Sequence edits to a minibinder against a fructose PTS IIA subunit

Target, fructose PTS transporter subunit IIA from Anaerosalibacter: MDLKDVFFKEGFIFDLKGNDKIEVFDEMIEVLYKNNRIRDKENFKYAILKREEEGPTGIGNGIAIPHGVSDSVNVPTIIYGYKESGLDYESLDDTDVSMVFMIAVPKGSNNEHLKILSQLARTLVHKEVVEGIRNAKSPEEILKVF

Starting binder, 86 residues: MTYKELNQEAREAFGEVIEEVVEEHNASEEEIDVFYVLFLEVMEEFSLSIKEQEPIDEKRVQLNREMLKQDFKDKLLEVVEEFKAQ

Modelled complex:
Amino acid sequence: MDLKDVFFKEGFIFDLKGNDKIEVFDEMIEVLYKNNRIRDKENFKYAILKREEEGPTGIGNGIAIPHGVSDSVNVPTIIYGYKESGLDYESLDDTDVSMVFMIAVPKGSNNEHLKILSQLARTLVHKEVVEGIRNAKSPEEILKVF
Amino acid sequence: MTYKELNQEAREAFGEVIEEVVEEHNASEEEIDVFYVLFLEVMEEFSLSIKEQEPIDEKRVQLNREMLKQDFKDKLLEVVEEFKAQ
């Protein structure tokens, strides 16, 4: 799976407006809905929040990877959001989150969920790559690291 | 060490173990996918364990890097054995 194909043109928000985790989720989910990546905002939001209850998805270095598996997802998708001021996310390393990769996966996707998570982890484990993403100003600059 | 520094050291240590096991066992892409999901899980476990500790005296805090690596390697080797059993 080429991770670039899981992103979409409208799915790069460089100026997240939400003031907390839930507002940021709502903001990102609205973009997913408007672009037909999901067909039911509340059903998908429930899946995201249920996963967040199992353990934090703020994985350190300013990154969060909230993810959900839902029948409301039309196609496997990643949406990127950036909050310059940072977001209190309760991340694993006690730092604020500024880079959010929200992952939407259809039910019955066998191993697609695992592949997306593993490929993100493989890339985002490298501190220099993360700094490149933090400084990115365009979708192209984000996509080139994947 | 700060919580952030401890987290970064653990992340590097676990990443090194994945590279070692992949090379030593010629791991398949399916095995590597599982390794990185486990990586996310052990990072969560590690981070929660250090946050449950009382305030850390920087001079007395030692990351037992070799113990972390061996514990994680054992987990990865279990996956290798599971794939061989299929």

The target site combines a helical stretch, from Leu114 to Lys127, with loops spanning Gly55 to Ile65 and Ser91 to Thr95. The binder's second helix lies across the helical stretch and reaches the Leu92 loop, while its first helix meets both loop regions. All structures and binding effects here are computed, and none has been tested experimentally. Each variant is built on the running best and compared with it, beginning with the starting binder.

The first variant is Y36W+E52S. Binder Tyr36 rests against target Ser118, Ala121 and Arg122, while Glu52 has no lasting contact. The pair is predicted to improve binding greatly and becomes the running best. Trp36 keeps those partners and reaches target Val125. Binder Arg11 gains a hydrogen bond to target Asn61, though binder Asp33 loses its salt bridge to Lys115. The larger ring plausibly covers more of the helix, but neither edit is tested alone.

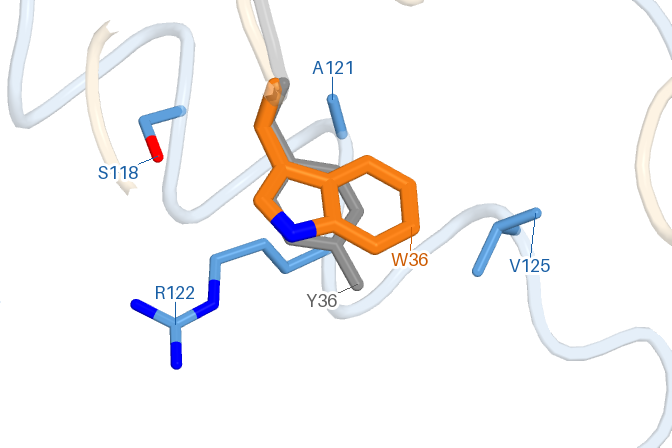
Y36W beside target Ser118, Ala121, Arg122 and Val125, with the old side chain gray, the new one orange and target residues blue. These views use one predicted model apiece and draw its polar contacts as dashes; the description keeps to bonds found in a majority of the models.

Y3L replaces a first-helix tyrosine that lies against target Asp93 and Asp94 and hydrogen-bonds to the Leu92 backbone. Binding is predicted to improve, and the edit is carried forward. Leu3 still touches both aspartates, although the hydrogen bonds from binder positions 3 and 47 to Leu92 disappear. A smaller side chain may fit this loop more comfortably.

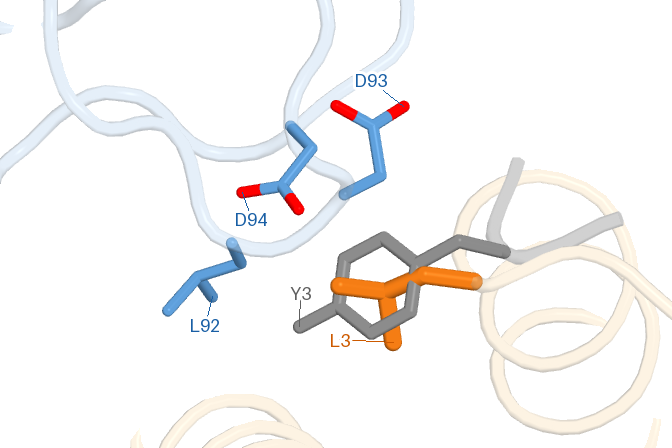
Y3L with target Leu92, Asp93 and Asp94.

K73R changes a third-helix lysine that stays clear of the target. Predicted binding is essentially unchanged, so Lys73 stays. Arginine keeps the charge and likewise finds no partner.

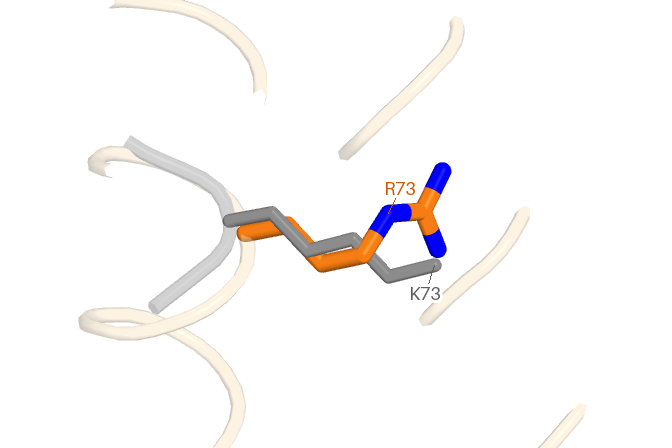
K73R, with no target residue near enough to draw.

S47D+K51V alters the second helix, where Ser47 touches target Leu92, and Lys51 bonds to the target's Ser91 backbone and pairs with Asp94. The variant is predicted to impair binding severely and is dropped. Both new residues touch Leu92, but the lysine's polar links are gone. Removing a positive charge and adding a negative one beside an acidic loop probably hurts, though the two effects cannot be separated.

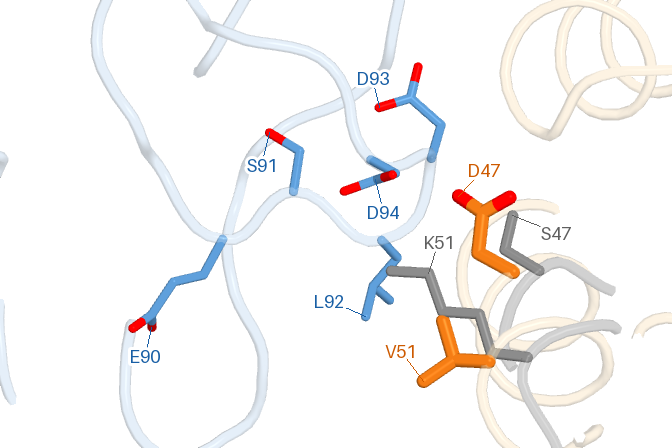
S47D+K51V beside target residues Glu90 through Asp94.

E29L replaces the second-helix glutamate that forms a salt bridge with target Arg122. This is predicted to impair binding sharply, and Glu29 is retained. The variant yields no reliable bound arrangement. Leucine cannot pair with arginine, which suggests that the bridge helps locate this end of the helix.

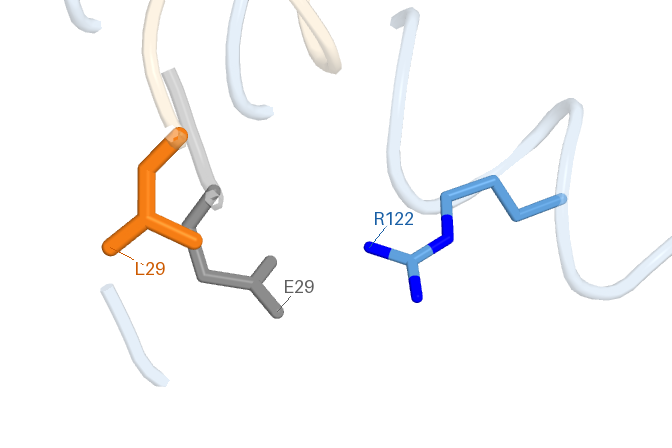
E29L near target Arg122.

V34L enlarges a second-helix valine that only grazes target Leu114. The prediction shows no appreciable change in binding, and the running best stands. Leu34 makes fuller contact with Leu114, but extra hydrophobic contact at this edge apparently adds little.

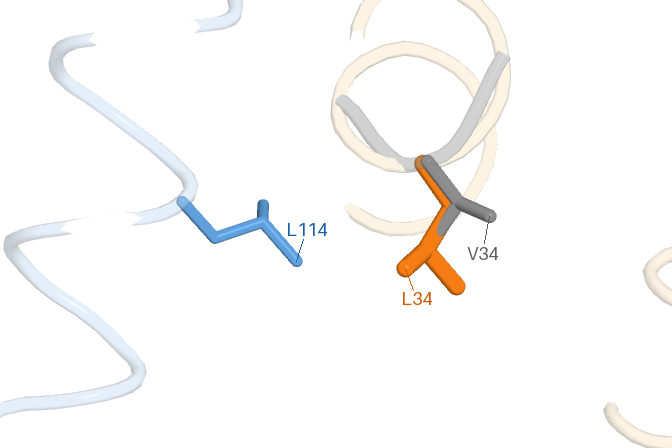
V34L next to target Leu114.

R11E+E44D edits both interface helices. Binder Arg11 hydrogen-bonds to target Asn61 and touches Val125, while Glu44 lies against target Leu92. Together the edits are predicted to impair binding heavily, and they are discarded. The complex cannot be modeled with confidence. Reversing the charge at 11 removes a hydrogen-bond donor and shortening 44 reduces its reach, so either could be responsible.

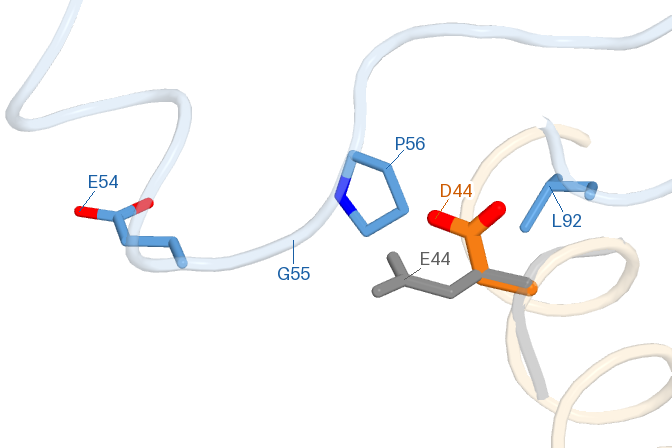
E44D near target Glu54, Gly55, Pro56 and Leu92, with the variant laid onto the earlier design's pose.

In I32E+E44F, the outgoing binder residues are Ile32, which brushes target Ser118 and Arg122, and Glu44, which meets Leu92. A large impairment of binding is predicted, so neither edit is kept. Glu32 pairs with target Arg122 while binder Glu29 loses that bridge, and Phe44 shifts to target Gly55 and Pro56. The new acid may merely compete with the old one, and the ring may fit poorly.

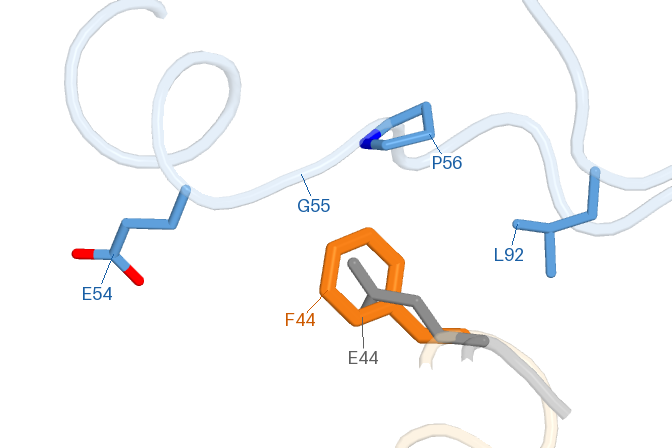
E44F among target Glu54, Gly55, Pro56 and Leu92.

R11G+E44M again replaces binder Arg11, the partner of target Asn61 and Val125, and Glu44, the neighbor of Leu92. It is predicted to impair binding and is set aside. Gly11 loses touch with the target, while Met44 reaches Gly55 and Pro56 as well as Leu92. The broader contact may not repay the arginine's loss, and glycine can also destabilize a helix.

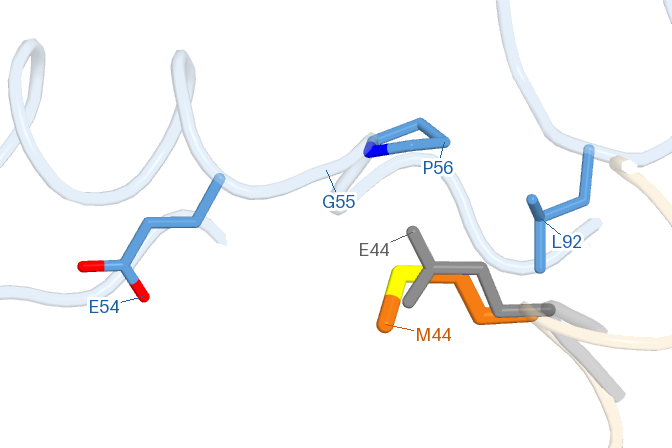
E44M with target Glu54, Gly55, Pro56 and Leu92.

L40Y changes a leucine midway along the second helix that contacts target Ala121. The edit is predicted to improve binding and joins the running best. Tyr40 nestles among target Ile59, Ile65, Leu117 and Ala121, and hydrogen-bonds to the backbone of the last two. It probably suits the spot because its ring fills a hydrophobic hollow while its hydroxyl finds polar partners.

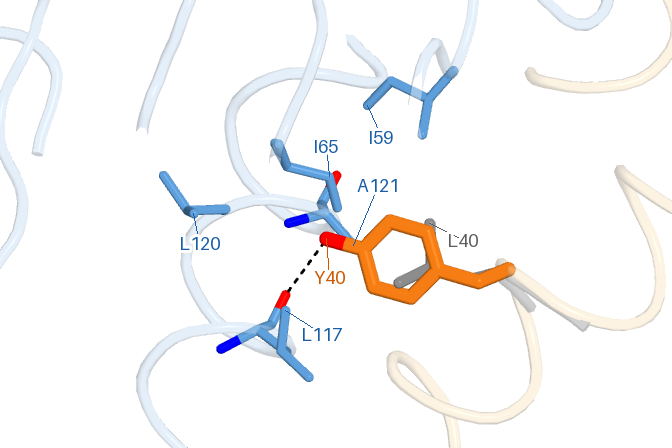
L40Y among target Ile59, Ile65, Leu117, Leu120 and Ala121.

E44A trims the binder glutamate lying against target Leu92. Alone, it is predicted to impair binding strongly, and Glu44 stays. Ala44 scarcely reaches Leu92, binder Tyr40 loses its hold on target Leu117, and binder Val37 leaves Ser118. Glutamate's length may help seat the helix, although the variants with longer hydrophobic residues here also fell short.

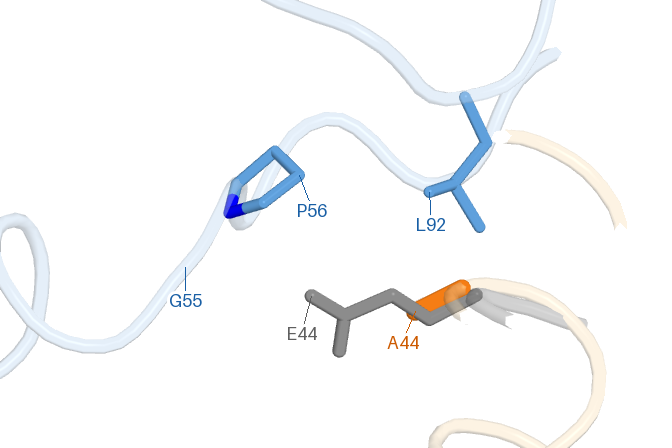
E44A near target Gly55, Pro56 and Leu92.

Y40L+E44A removes the binder tyrosine lodged among target Ile59, Ile65, Leu117 and Ala121, along with the glutamate beside Leu92. The combination is predicted to impair binding and is not adopted. Leu40 keeps only Ile65 and Ala121, Ala44 makes faint contact, and binder Gln8 loses its bond to target Asn61. The setback is smaller than for E44A alone, hinting that positions 40 and 44 influence each other.

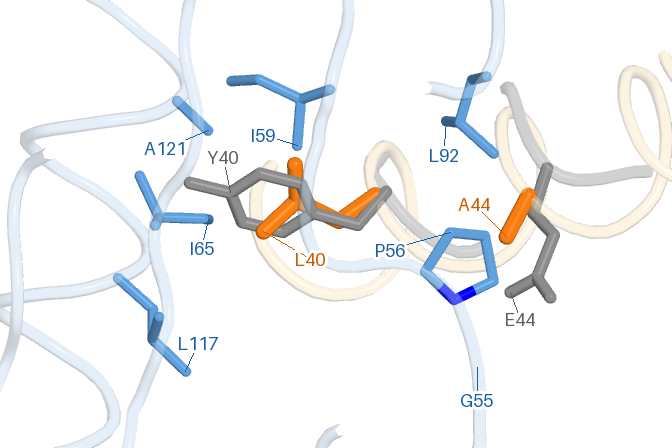
Y40L+E44A with target Gly55, Pro56, Ile59, Ile65, Leu92, Leu117 and Ala121.

Q62S shortens a third-helix glutamine that has no persistent target contact. Binding is predicted to be greatly impaired, so Gln62 remains. Ser62 is also away from the target, but binder Glu54 now sits near the like-charged target Asp94, and binder Val37 leaves Ser118. An indirect shift is possible, though the contacts do not clearly explain so large an effect.

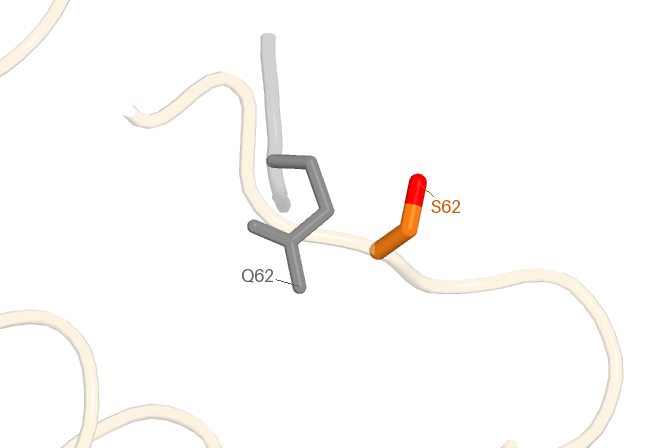
Q62S, with the old binder laid onto the new pose and no target residue close enough to draw.

K4A removes a first-helix lysine that leans on target Thr95. Modeled binding stays about level, and the edit is not taken up. Ala4 only skims target Asp93 and Thr95, so the lysine's contact seems dispensable.

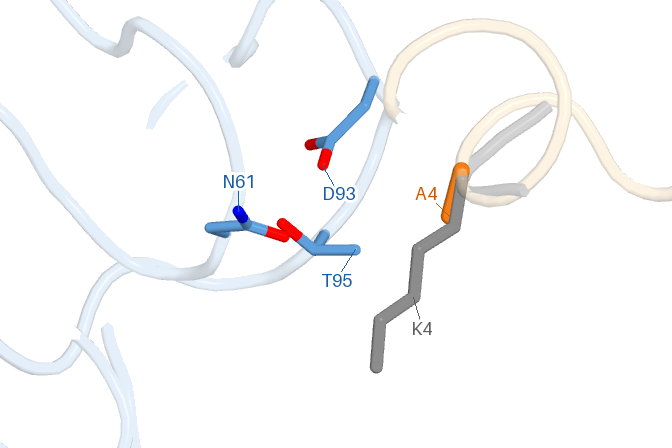
K4A near target Asn61, Asp93 and Thr95.

Q8I replaces the first-helix glutamine that hydrogen-bonds to target Asn61. It is predicted to impair binding, leaving the running best in place. Ile8 lightly touches target Lys127, and binder Arg11 also loses its bond to Asn61. The glutamine amide likely supports a small polar network that isoleucine cannot join.

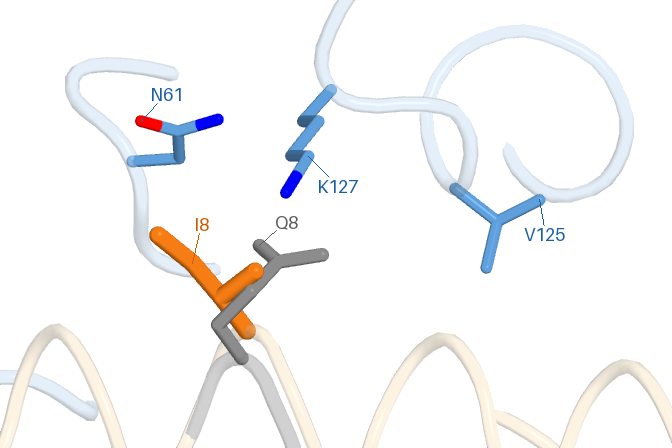
Q8I with target Asn61, Val125 and Lys127.

Q8E exchanges the same Asn61-bonded amide for an acid. The predicted result is a major impairment of binding, and Gln8 is kept. Glu8 forms a salt bridge with target Lys127, but neither it nor binder Arg11 bonds to Asn61, and binder Val37 leaves Ser118. As with isoleucine, losing the Asn61 network is the likely cost, which the new bridge does not offset.

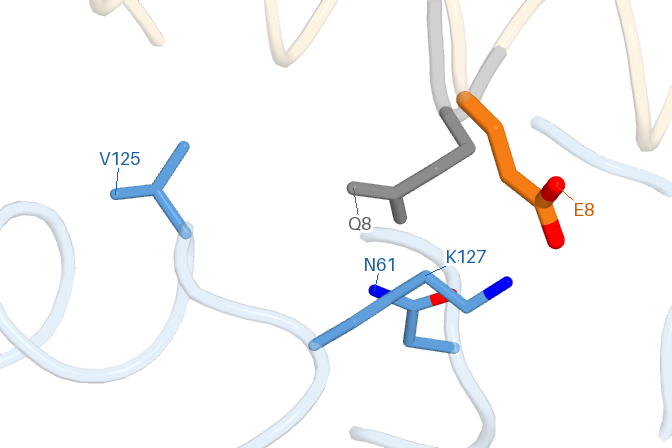
Q8E with target Asn61, Val125 and Lys127.

L3F puts a ring in place of the binder leucine touching target Asp93 and Asp94. This is predicted to impair binding substantially, so Leu3 stays. Phe3 adds contact with target Leu92, but hydrogen bonds from binder Arg11 to Asn61 and binder Tyr40 to Leu117 vanish. Since leucine also outperforms tyrosine here, aromatic bulk may nudge the binder out of position.

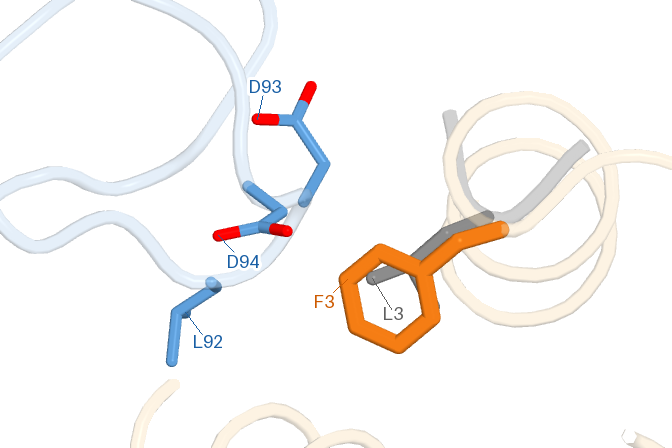
L3F beside target Leu92, Asp93 and Asp94.

R11K swaps the binder arginine that now hydrogen-bonds to both the target's Ile59 backbone and Asn61. Binding is predicted to be severely impaired, and Arg11 is retained. Lys11 keeps the Ile59 bond and touches Val125 but misses Asn61, while binder Tyr40 loses its Ile65 contact and Leu117 bond. Charge alone appears insufficient, probably because arginine's branched tip can span partners that lysine cannot.

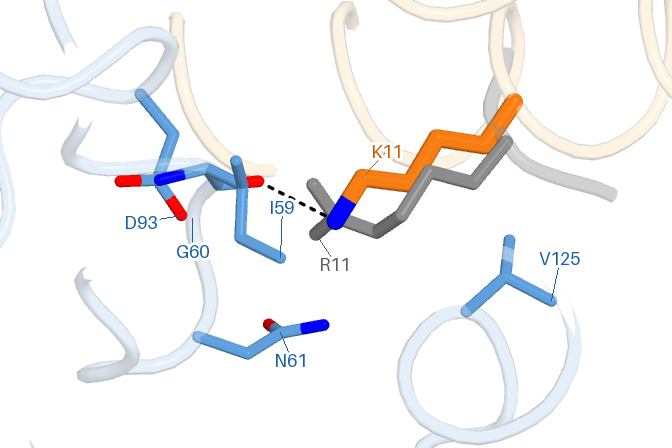
R11K with target Ile59, Gly60, Asn61, Asp93 and Val125.

N7V+M43L changes binder Asn7, which rests on target Asp93, and Met43, which just reaches target Leu92. The pair is predicted to impair binding and is left out. Val7 keeps the Asp93 contact and Leu43 meets Leu92 more fully, but binder Arg11, Val37 and Tyr40 lose their links to target Asn61, Ser118 and Ile65, respectively. Local packing may come at the expense of the wider fit, though neither edit is isolated.

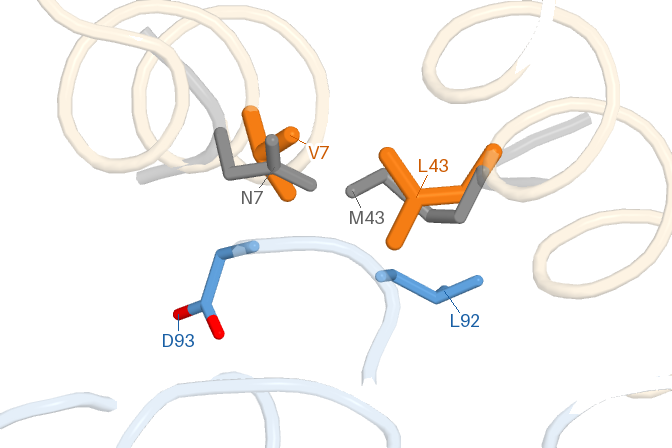
N7V+M43L beside target Leu92 and Asp93.

The overall best carries Y3L+Y36W+L40Y+E52S. It has a confidently modeled interface and is predicted to bind far better than the starting binder.

Final binder: MTLKELNQEAREAFGEVIEEVVEEHNASEEEIDVFWVLFYEVMEEFSLSIKSQEPIDEKRVQLNREMLKQDFKDKLLEVVEEFKAQ

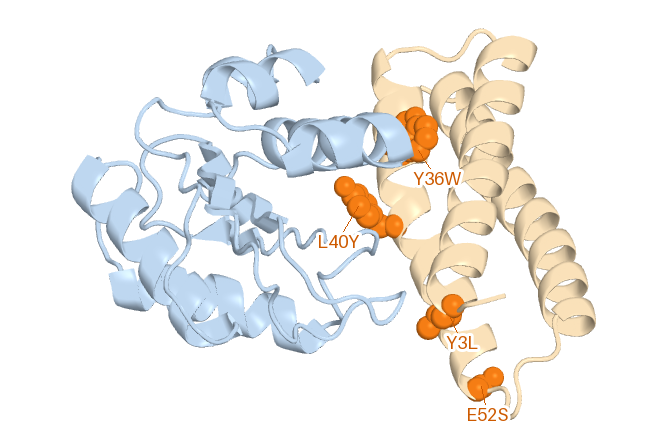
The final complex, with the target pale blue, the binder pale orange and side chains that differ from the start as orange spheres.

Against this target, the predictions favor an aromatic center on the binder's second helix. Tyr40 fills the hollow around target Ile59, Ile65, Leu117 and Ala121 and bonds to the backbone. Trp36 covers the helix from Ser118 to Val125, though its benefit is seen only together with E52S.

Around that center, the predictions favor an acid at binder position 29 for target Arg122, Gln8 and Arg11 for target Asn61, glutamate at 44 beside target Leu92, and leucine at 3. Lys51 opposite target Asp94 also looks worth keeping, on the evidence of a paired edit. Binder positions 4, 34 and 73 tolerate the edits tried, whereas Gln62 is sensitive despite lying off the interface. The models argue against aromatic bulk at 3, shortening 44, adding negative charge near the target's acidic loop, and gaining a contact or salt bridge at the expense of the Asn61 network or the seating of Tyr40.